# Nanobody design review: ribosomal protein S18-alanine N-acetyltransferase

The target was ribosomal protein S18-alanine N-acetyltransferase from Oceanospirillaceae.

Target sequence: METSSSIKKRPIDCTVRFAQKSDLNDILRVEQTGYPFPWSQGVFQDCFKPNYYFLVLESSAIGLMGYSVVSNIVGEAHLLNICIDDKFREQGFGQYLLEQTIAHCISDACELMLLEVRVSNGSAIHLYQKLGFTELGIRKNYYPGEGGREDALVLQLPLIQTKIDERV

Starting nanobody, numbered sequentially: QVQLAESGGGLVQPGGSLRLSCSASGGSGTVIIMGWYRQAPGKQRELVASIILDPTGKTNYADSVKGRFTISRDNVEKRVYLEMNNLKPEDTAVYYCNARTVLGRYWGQGTQVTVSS

This is the structural model for those sequences.
């Protein structure tokens, strides 16, 4: 299995920065590649409010490749959306963007990250569990779907250490 | 396990300057944040400065050091620096380098900084 070498070797030089309103058209394009029920422009526009972390992954050679949205409510970070353009999936960019998103939440002293994910999305669940997310519960019939509604798995990730003076 | 090596502490007069250095090596996780904490005798360890290790380079500073201390990094060597200017007696402490992965927190052995006349 070549998982770690595939994840480590990104052939494209890319960066993470805060989203700007001028990114919206590219964000909407990428959103449509990733979700059967995409967010509207209005929903993304609301994410420029101060309590959101709205990040984009981009390359000078390619342009916008992905984005993430977190809402921060008194130290509780909720990962609302994360998407990589379908052309660049399975190359480690999703993990990179998620790690950088978590870093921003940690930097702002968030204590906990929460997310929902479709129970059928095994690859996303595997990535989240690899990064230390654990199951909190299930929300029945949370997501729309083609064959009827689908349950969401609720996952959590603690972001703070209980004792700072303990050595690891 | 991520291993951290600190250097640059010492004795300096009030108003003086020091530069701390820390390098990270080893470990299986991606280091996403590095920074400096300090602990004075009888006090709890407190954040001094931190920097995200992505190209944004977003920094945080304790209020007590803003405008006097600057954290920076060298991406090639996984190294961070703390430039400490206009040092005051209340800056006297053991300074610890810290590194974060998503799953772990790692600490250096600490380097003593003493500011006295």
């Amino acid at each position: 299995m070549e998982t770690s070498s595939s994840i480590k070797k990104r052939p494209i030089d890319c960066t993470v920065r805060f989203a700007q309103k001028s990114d919206l058209n590219d964000i909407l394009r990428v959103e449509q590649t990733g979700y059967p029920f995409p967010w509207s422009q209005g929903v993304f526009q609301d994410c420029f409010k101060p309590n959101y972390y709205f990040l984009v992954l981009e390359s000078s050679a390619i342009g916008l490749m992905g984005y993430s949205v977190v809402s921060n409510i008194v130290g509780e970070a909720h990962l609302l959306n994360i998407c990589i353009d379908d052309k660049f999936r399975e190359q480690g960019f999703g993990q990179y963007l998620l790690e950088q998103t978590i870093a921003h939440c940690i930097s702002d002293a968030c204590e906990l990250m929460l997310l929902e994910v479709r129970v059928s999305n095994g690859s996303a669940i595997h990535l989240y569990q690899k990064l230390g997310f654990t199951e909190l519960g299930i929300r029945k019939n949370y997501y729309p779907g083609e064959g009827g509604r689908e349950d969401a798995l609720v996952l959590q990730l603690p972001l703070i250490q209980t004792k700072i003076d303990e050595r690891v | 396990q991520v291993q951290l090596a600190e250097s640059g502490g010492g004795l300096v007069q009030p108003g003086g300057s020091l530069r701390l250095s820390c390098s990270a090596s080893g470990g299986s996780g991606t280091v996403i944040i590095m920074g400096w904490y300090r602990q004075a005798p009888g006090k709890q360890r407190e954040l001094v400065a931190s920097i995200i290790l992505d190209p944004t380079g977003k920094t945080n500073y304790a209020d007590s050091v803003k405008g006097r201390f600057t954290i920076s990094r060298d991406n090639v060597e996984k190294r961070v620096y703390l430039e400490m200017n206009n040092l005051k007696p209340e800056d006297t402490a053991v300074y610890y380098c810290n590194a974060r992965t998503v799953l772990g927190r790692y600490w250096g052995q600490g380097t003593q900084v003493t500011v006295s006349s």

All structures and binding outcomes here were predicted, and none rested on an affinity measurement.

## 1. Positions 56 and 104

The first mutant combined T to G at position 56 in CDR2 with G to S at position 104 in CDR3. T56 had rested against target H104, while G104 had no consistent partner. The pair was far superior to the starting design by the score and was carried forward.

G56 only grazed target T15, and S104 made no lasting contact. Binder D54, however, traded its hydrogen bond to target H104 for bonds to target Y96 and the V16 backbone. The flexible glycine may have let the loop reposition D54, though neither edit was tested alone.

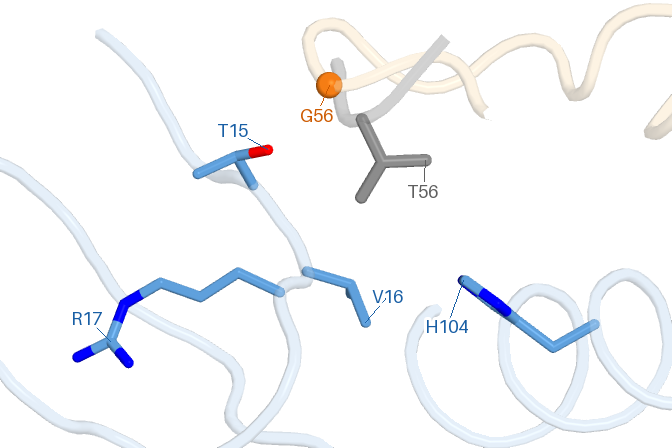
T to G at position 56, with the old side chain gray, the new residue orange, and target T15, V16, R17 and H104 blue. These views use one predicted model apiece and draw its polar contacts as dashes; a bond that most other predictions lack is treated as absent in the text.

## 2. Positions 54 and 56

The edits were D to N at position 54 and G to L at position 56. Besides its hydrogen bonds, D54 had touched target T15 and Q100, and G56 had brushed T15. This mutant came out far behind in the prediction and was dropped.

N54 bonded to target Q100 in place of Y96 and V16, and L56 leaned on target R17 and F18. Losing the aspartate's bonds probably outweighed these gains.

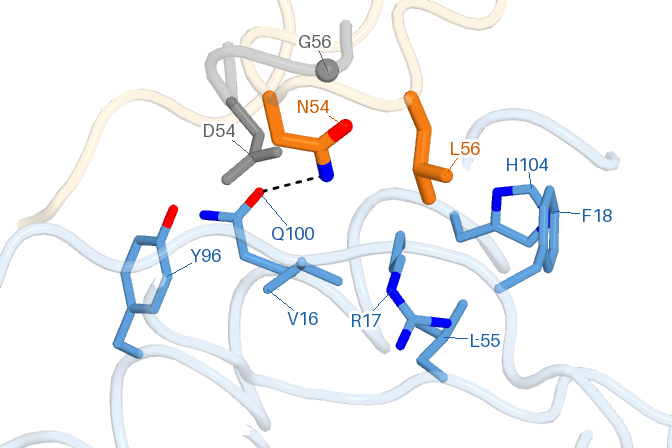
D to N at position 54 and G to L at position 56, with target V16, R17, F18, Y96 and Q100.

## 3. Positions 54 and 100

D to W at position 54 accompanied R to Q at position 100 in CDR3. D54 had bridged target V16 and Y96, while R100 had touched target I106 and bonded to the L159 backbone. The combination was predicted to diminish binding sharply and was discarded.

The nanobody could not be placed reliably, so no contacts explained the result. Tryptophan may have been too bulky for the aspartate's polar site.

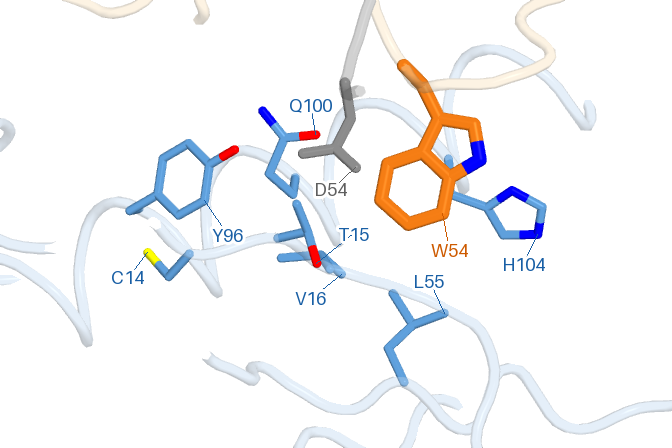
D to W at position 54, near target T15, V16, Y96 and Q100.

## 4. Positions 52 and 54

This mutant carried I to T at position 52 and D to H at position 54. I52 had lain along target helix residues A103, H104 and S107, and D54 had bonded to target V16 and Y96. It was far inferior by the score and was not kept.

No dependable binding geometry emerged. Lost hydrophobic packing, lost carboxylate bonds or both could have been responsible.

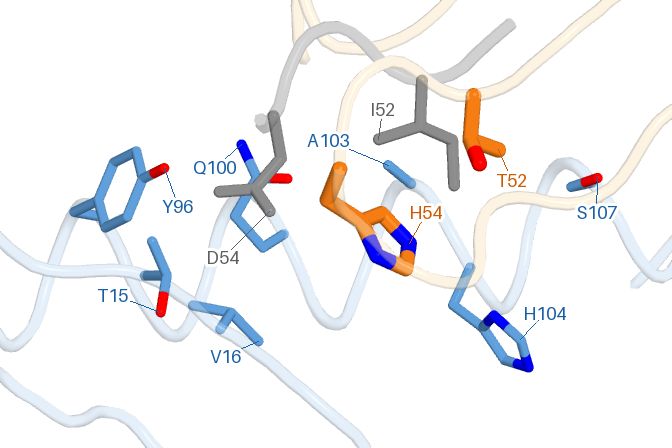
I to T at position 52 and D to H at position 54, with target V16, Y96, A103, H104 and S107.

## 5. Positions 100 and 102

CDR3 received R to Y at position 100 and V to W at position 102. R100 had contacted target I106 and L159, and V102 had nestled against target I102 and L157. Together the edits were predicted to be strongly deleterious, and both were dropped.

The modelled complex was too uncertain to interpret, although two aromatic rings might have crowded this surface.

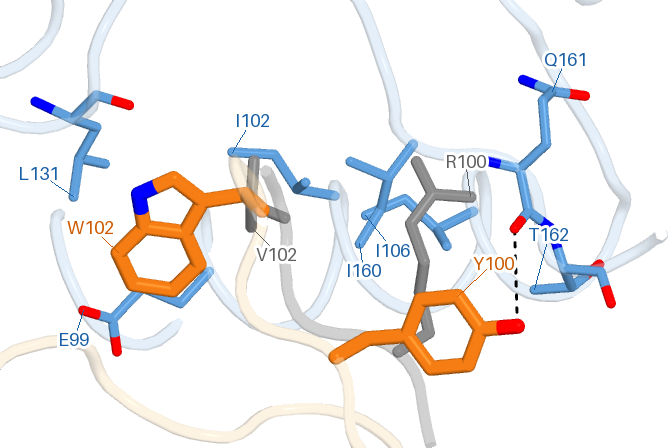
R to Y at position 100 and V to W at position 102, with target I102, I106, L131 and I160.

## 6. Positions 55 and 102

Next came P to L at position 55 and V to L at position 102. P55 had touched target T15, and V102 target I102 and L157. The prediction put this mutant far behind the best design so far, which stayed unchanged.

Again there was no trustworthy placement. Removing proline may have loosened CDR2, or position 102 may have lacked room for anything larger than valine.

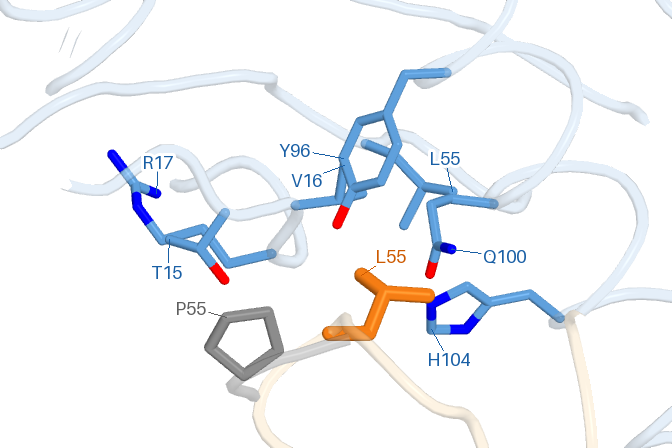
P to L at position 55, overlaid on the earlier design's pose, with target T15, V16 and R17.

## 7. Positions 32 and 52

I to L at position 32 in CDR1 was paired with I to V at position 52. Both isoleucines had touched target A103, and I52 had also reached H104 and S107. By the score the pair was greatly inferior, and it was set aside.

The nanobody shifted, with L32 against target E99 and A103, and V52 reaching only A103. Both edits preserved hydrophobicity, suggesting that exact shape mattered along this helix.

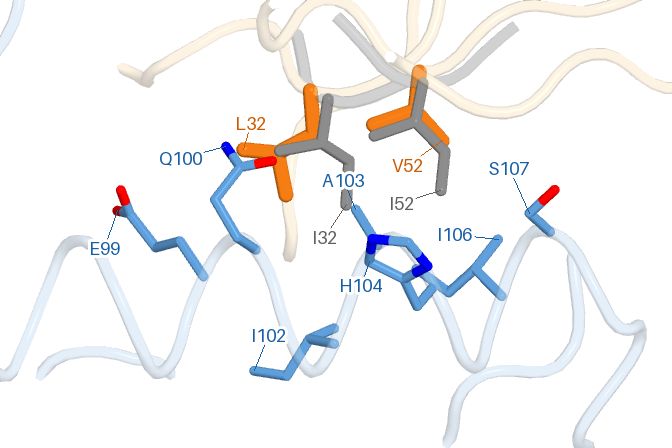
I to L at position 32 and I to V at position 52, with target E99, A103, H104 and S107.

## 8. Position 100

The only edit was R to M at position 100, where arginine had touched target I106 and bonded to the L159 backbone. It was predicted to boost binding and joined the best design so far.

M100 settled against target I160 and T162. Binder Y37 gained contact with target I164, and binder R105 switched from packing against target Q161 to bonding with its backbone. A flexible, uncharged side chain apparently suited this target loop better.

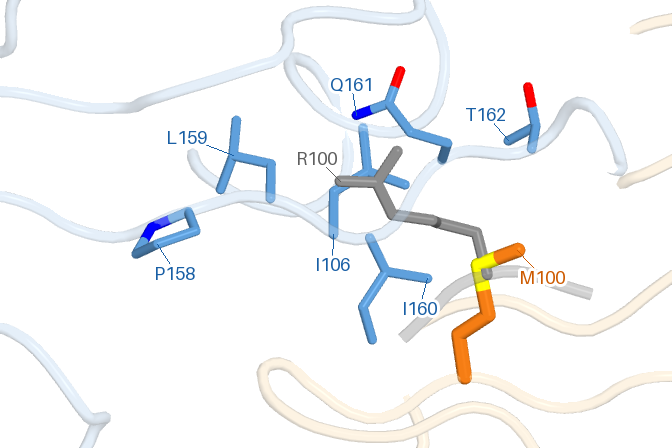
R to M at position 100, with target I106, L159, I160 and T162.

## 9. Position 32

This mutant introduced I to W at position 32, replacing a side chain that had rested on target A103. It came out far behind in the prediction, so I32 stayed.

W32 spread over target Y96, E99, Q100 and A103 and hydrogen-bonded to E99. However, the nanobody moved, and its D54 lost packing against target T15 and V16. The large ring seemed to gain its contacts at CDR2's expense.

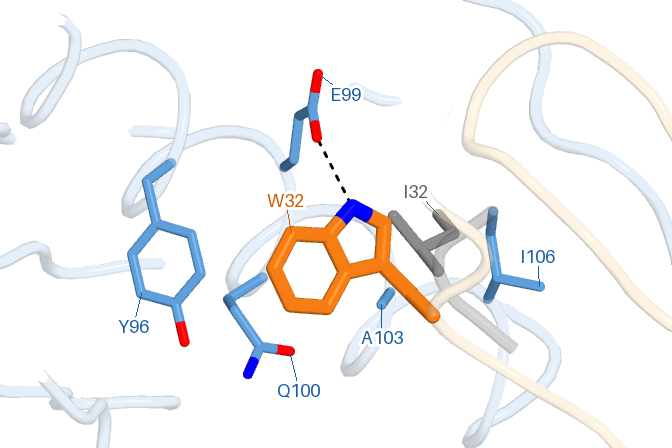
I to W at position 32, with target Y96, E99, Q100 and A103.

## 10. Positions 56 and 104

G to T at position 56 and S to G at position 104 restored two starting residues. The G56 backbone had by now bonded to target T15, while S104 had only skimmed target I160. The reversal was predicted to be deleterious and was not adopted.

T56 lay against target F18 and H104, and binder D54 gave up the target V16 backbone for H104. Binder G104 still skimmed target I160, making position 56 the likelier cause.

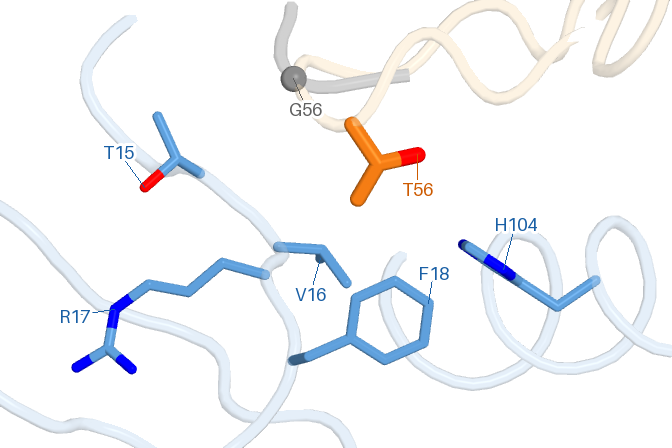
G to T at position 56, with target T15, V16, F18 and H104.

## 11. Positions 53 and 58

CDR2 received L to V at position 53 and K to R at position 58. L53 had lacked a stable target contact, and K58 had formed a salt bridge with target D108. The mutant came out ahead in the prediction, and both edits were kept.

R58 preserved the salt bridge and added a hydrogen bond to the target H104 backbone, while the V53 backbone bonded to target Q100. Arginine's broad guanidinium group plausibly served both its partners, but either edit could have supplied the gain.

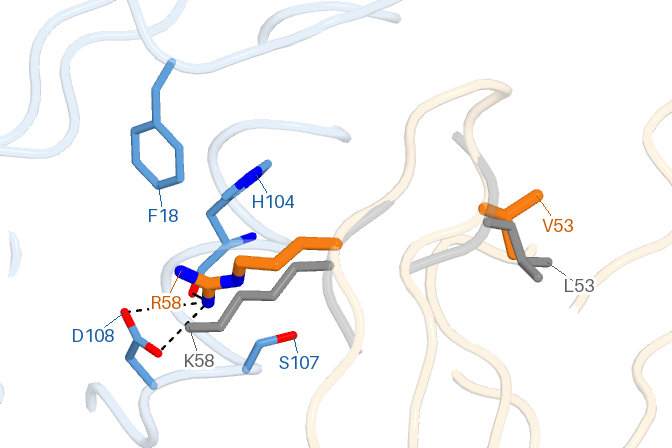
L to V at position 53 and K to R at position 58, with target H104, S107 and D108.

## 12. Positions 55 and 58

The edits were P to V at position 55 and R to K at position 58. P55 had touched target T15, and R58 had engaged target H104 and D108. The result was inferior by the score and was dropped.

K58 kept only the salt bridge. V55 still touched target T15, but binder D54 and G56 lost their hydrogen bonds to it. Proline's rigidity, arginine's extra bond or both may have mattered.

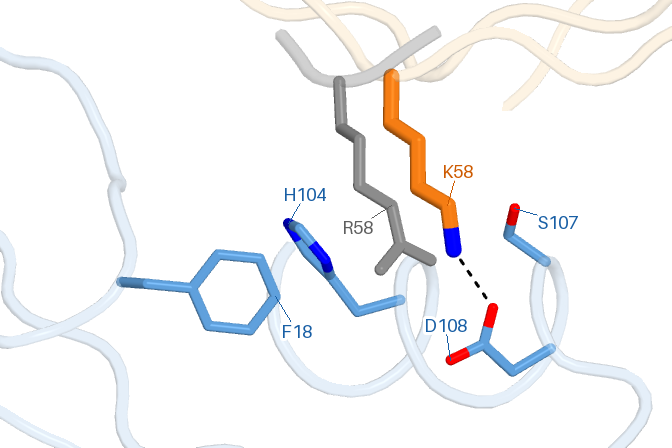
R to K at position 58, with target H104, S107 and D108.

## 13. Positions 32 and 103

I to Y at position 32 came with L to K at position 103. I32 had contacted target E99 and A103, and L103 target G132. These edits were predicted to diminish binding greatly, and neither was retained.

Y32 bonded to target E99, and K103 to the target K130 backbone. Meanwhile binder V53 and D54 lost their bonds to target Q100 and T15, respectively. An aromatic ring may again have disturbed CDR2, though the lysine's share was unknown.

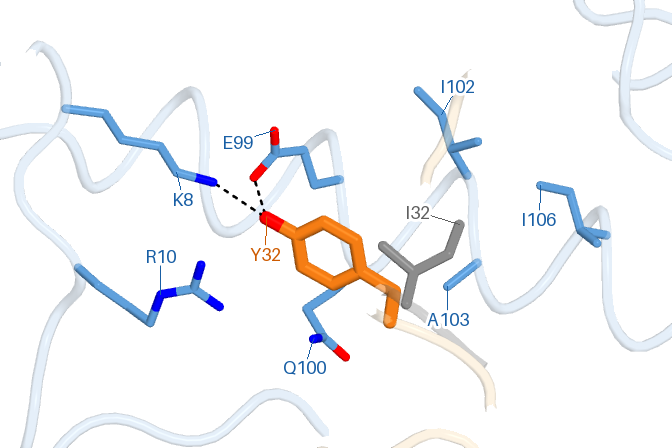
I to Y at position 32, with target E99, Q100 and A103.

## 14. Position 32

I to T at position 32 was tested alone, again replacing the side chain against target E99 and A103. In the prediction it came out behind, leaving I32 in place.

T32 touched only target E99, and binder V53 lost its bond to target Q100. Threonine was probably too small and polar to reproduce isoleucine's fit against the helix.

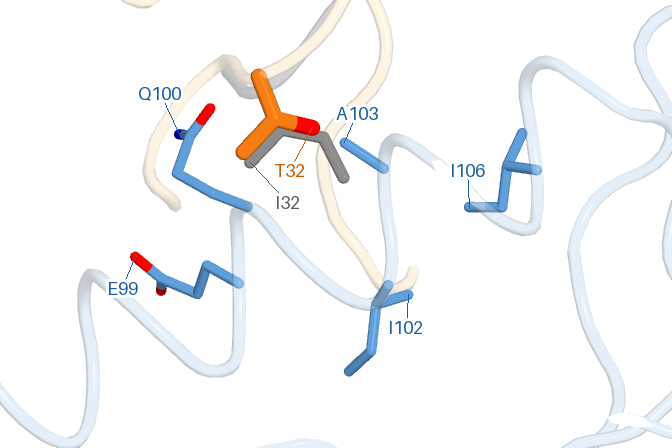
I to T at position 32, with target E99, Q100 and A103.

## 15. Positions 54 and 105

D to H at position 54 was combined with R to Y at position 105. D54 had hydrogen-bonded to target T15, Y96 and the V16 backbone, and R105 to the target Q161 backbone. Predicted to be strongly deleterious, the pair was discarded.

H54 lay against target Q100 and H104, and Y105 against target I160, with neither forming a hydrogen bond. Binder V53 and G56 also lost their backbone bonds. Packing apparently could not replace this polar network.

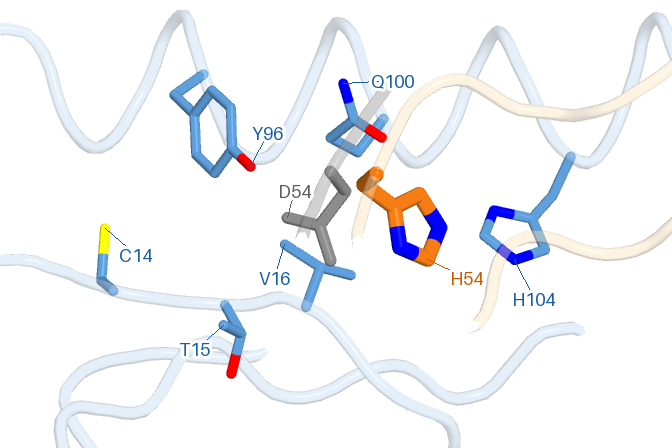
D to H at position 54, with target T15, V16, Y96, Q100 and H104.

## The final design and what the predictions favored

Mutant 11 was the best overall, far superior to the start by the score. It carried V53, G56, R58, M100 and S104, and its interface was modelled with confidence.

Final sequence: QVQLAESGGGLVQPGGSLRLSCSASGGSGTVIIMGWYRQAPGKQRELVASIIVDPGGRTNYADSVKGRFTISRDNVEKRVYLEMNNLKPEDTAVYYCNAMTVLSRYWGQGTQVTVSS

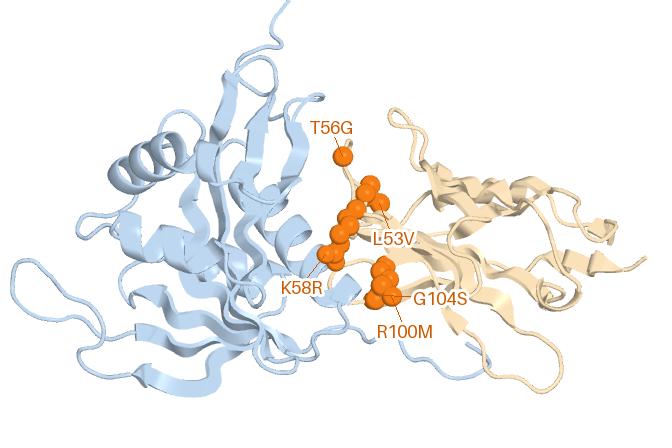
The final complex, with the target pale blue, the binder pale orange and side chains that differ from the start as orange spheres.

The predictions favored a polar CDR2 anchor, with D54 bonding to target T15, V16 and Y96, flanked by V53, a rigid P55 and a small G56. Every mutant lacking D54 fell far behind, although each carried a second edit.

Along the target helix, they favored isoleucine at binder positions 32 and 52 against target A103, and arginine at 58 reaching target H104 and D108. In CDR3, they favored flexible, nonpolar M100 against target I160, compact V102 against target I102 and L157, and R105 bonding to the target Q161 backbone. Only the preferences at positions 32 and 100 were isolated by single edits. Binder I33 on the helix, and Y37 and W107 against target I164, also made contacts but were never varied.

The predictions argued against replacing D54, enlarging binder positions 56 or 102, and putting an aromatic or small polar residue at 32. Added contacts generally did not pay when they cost CDR2 its hydrogen bonds.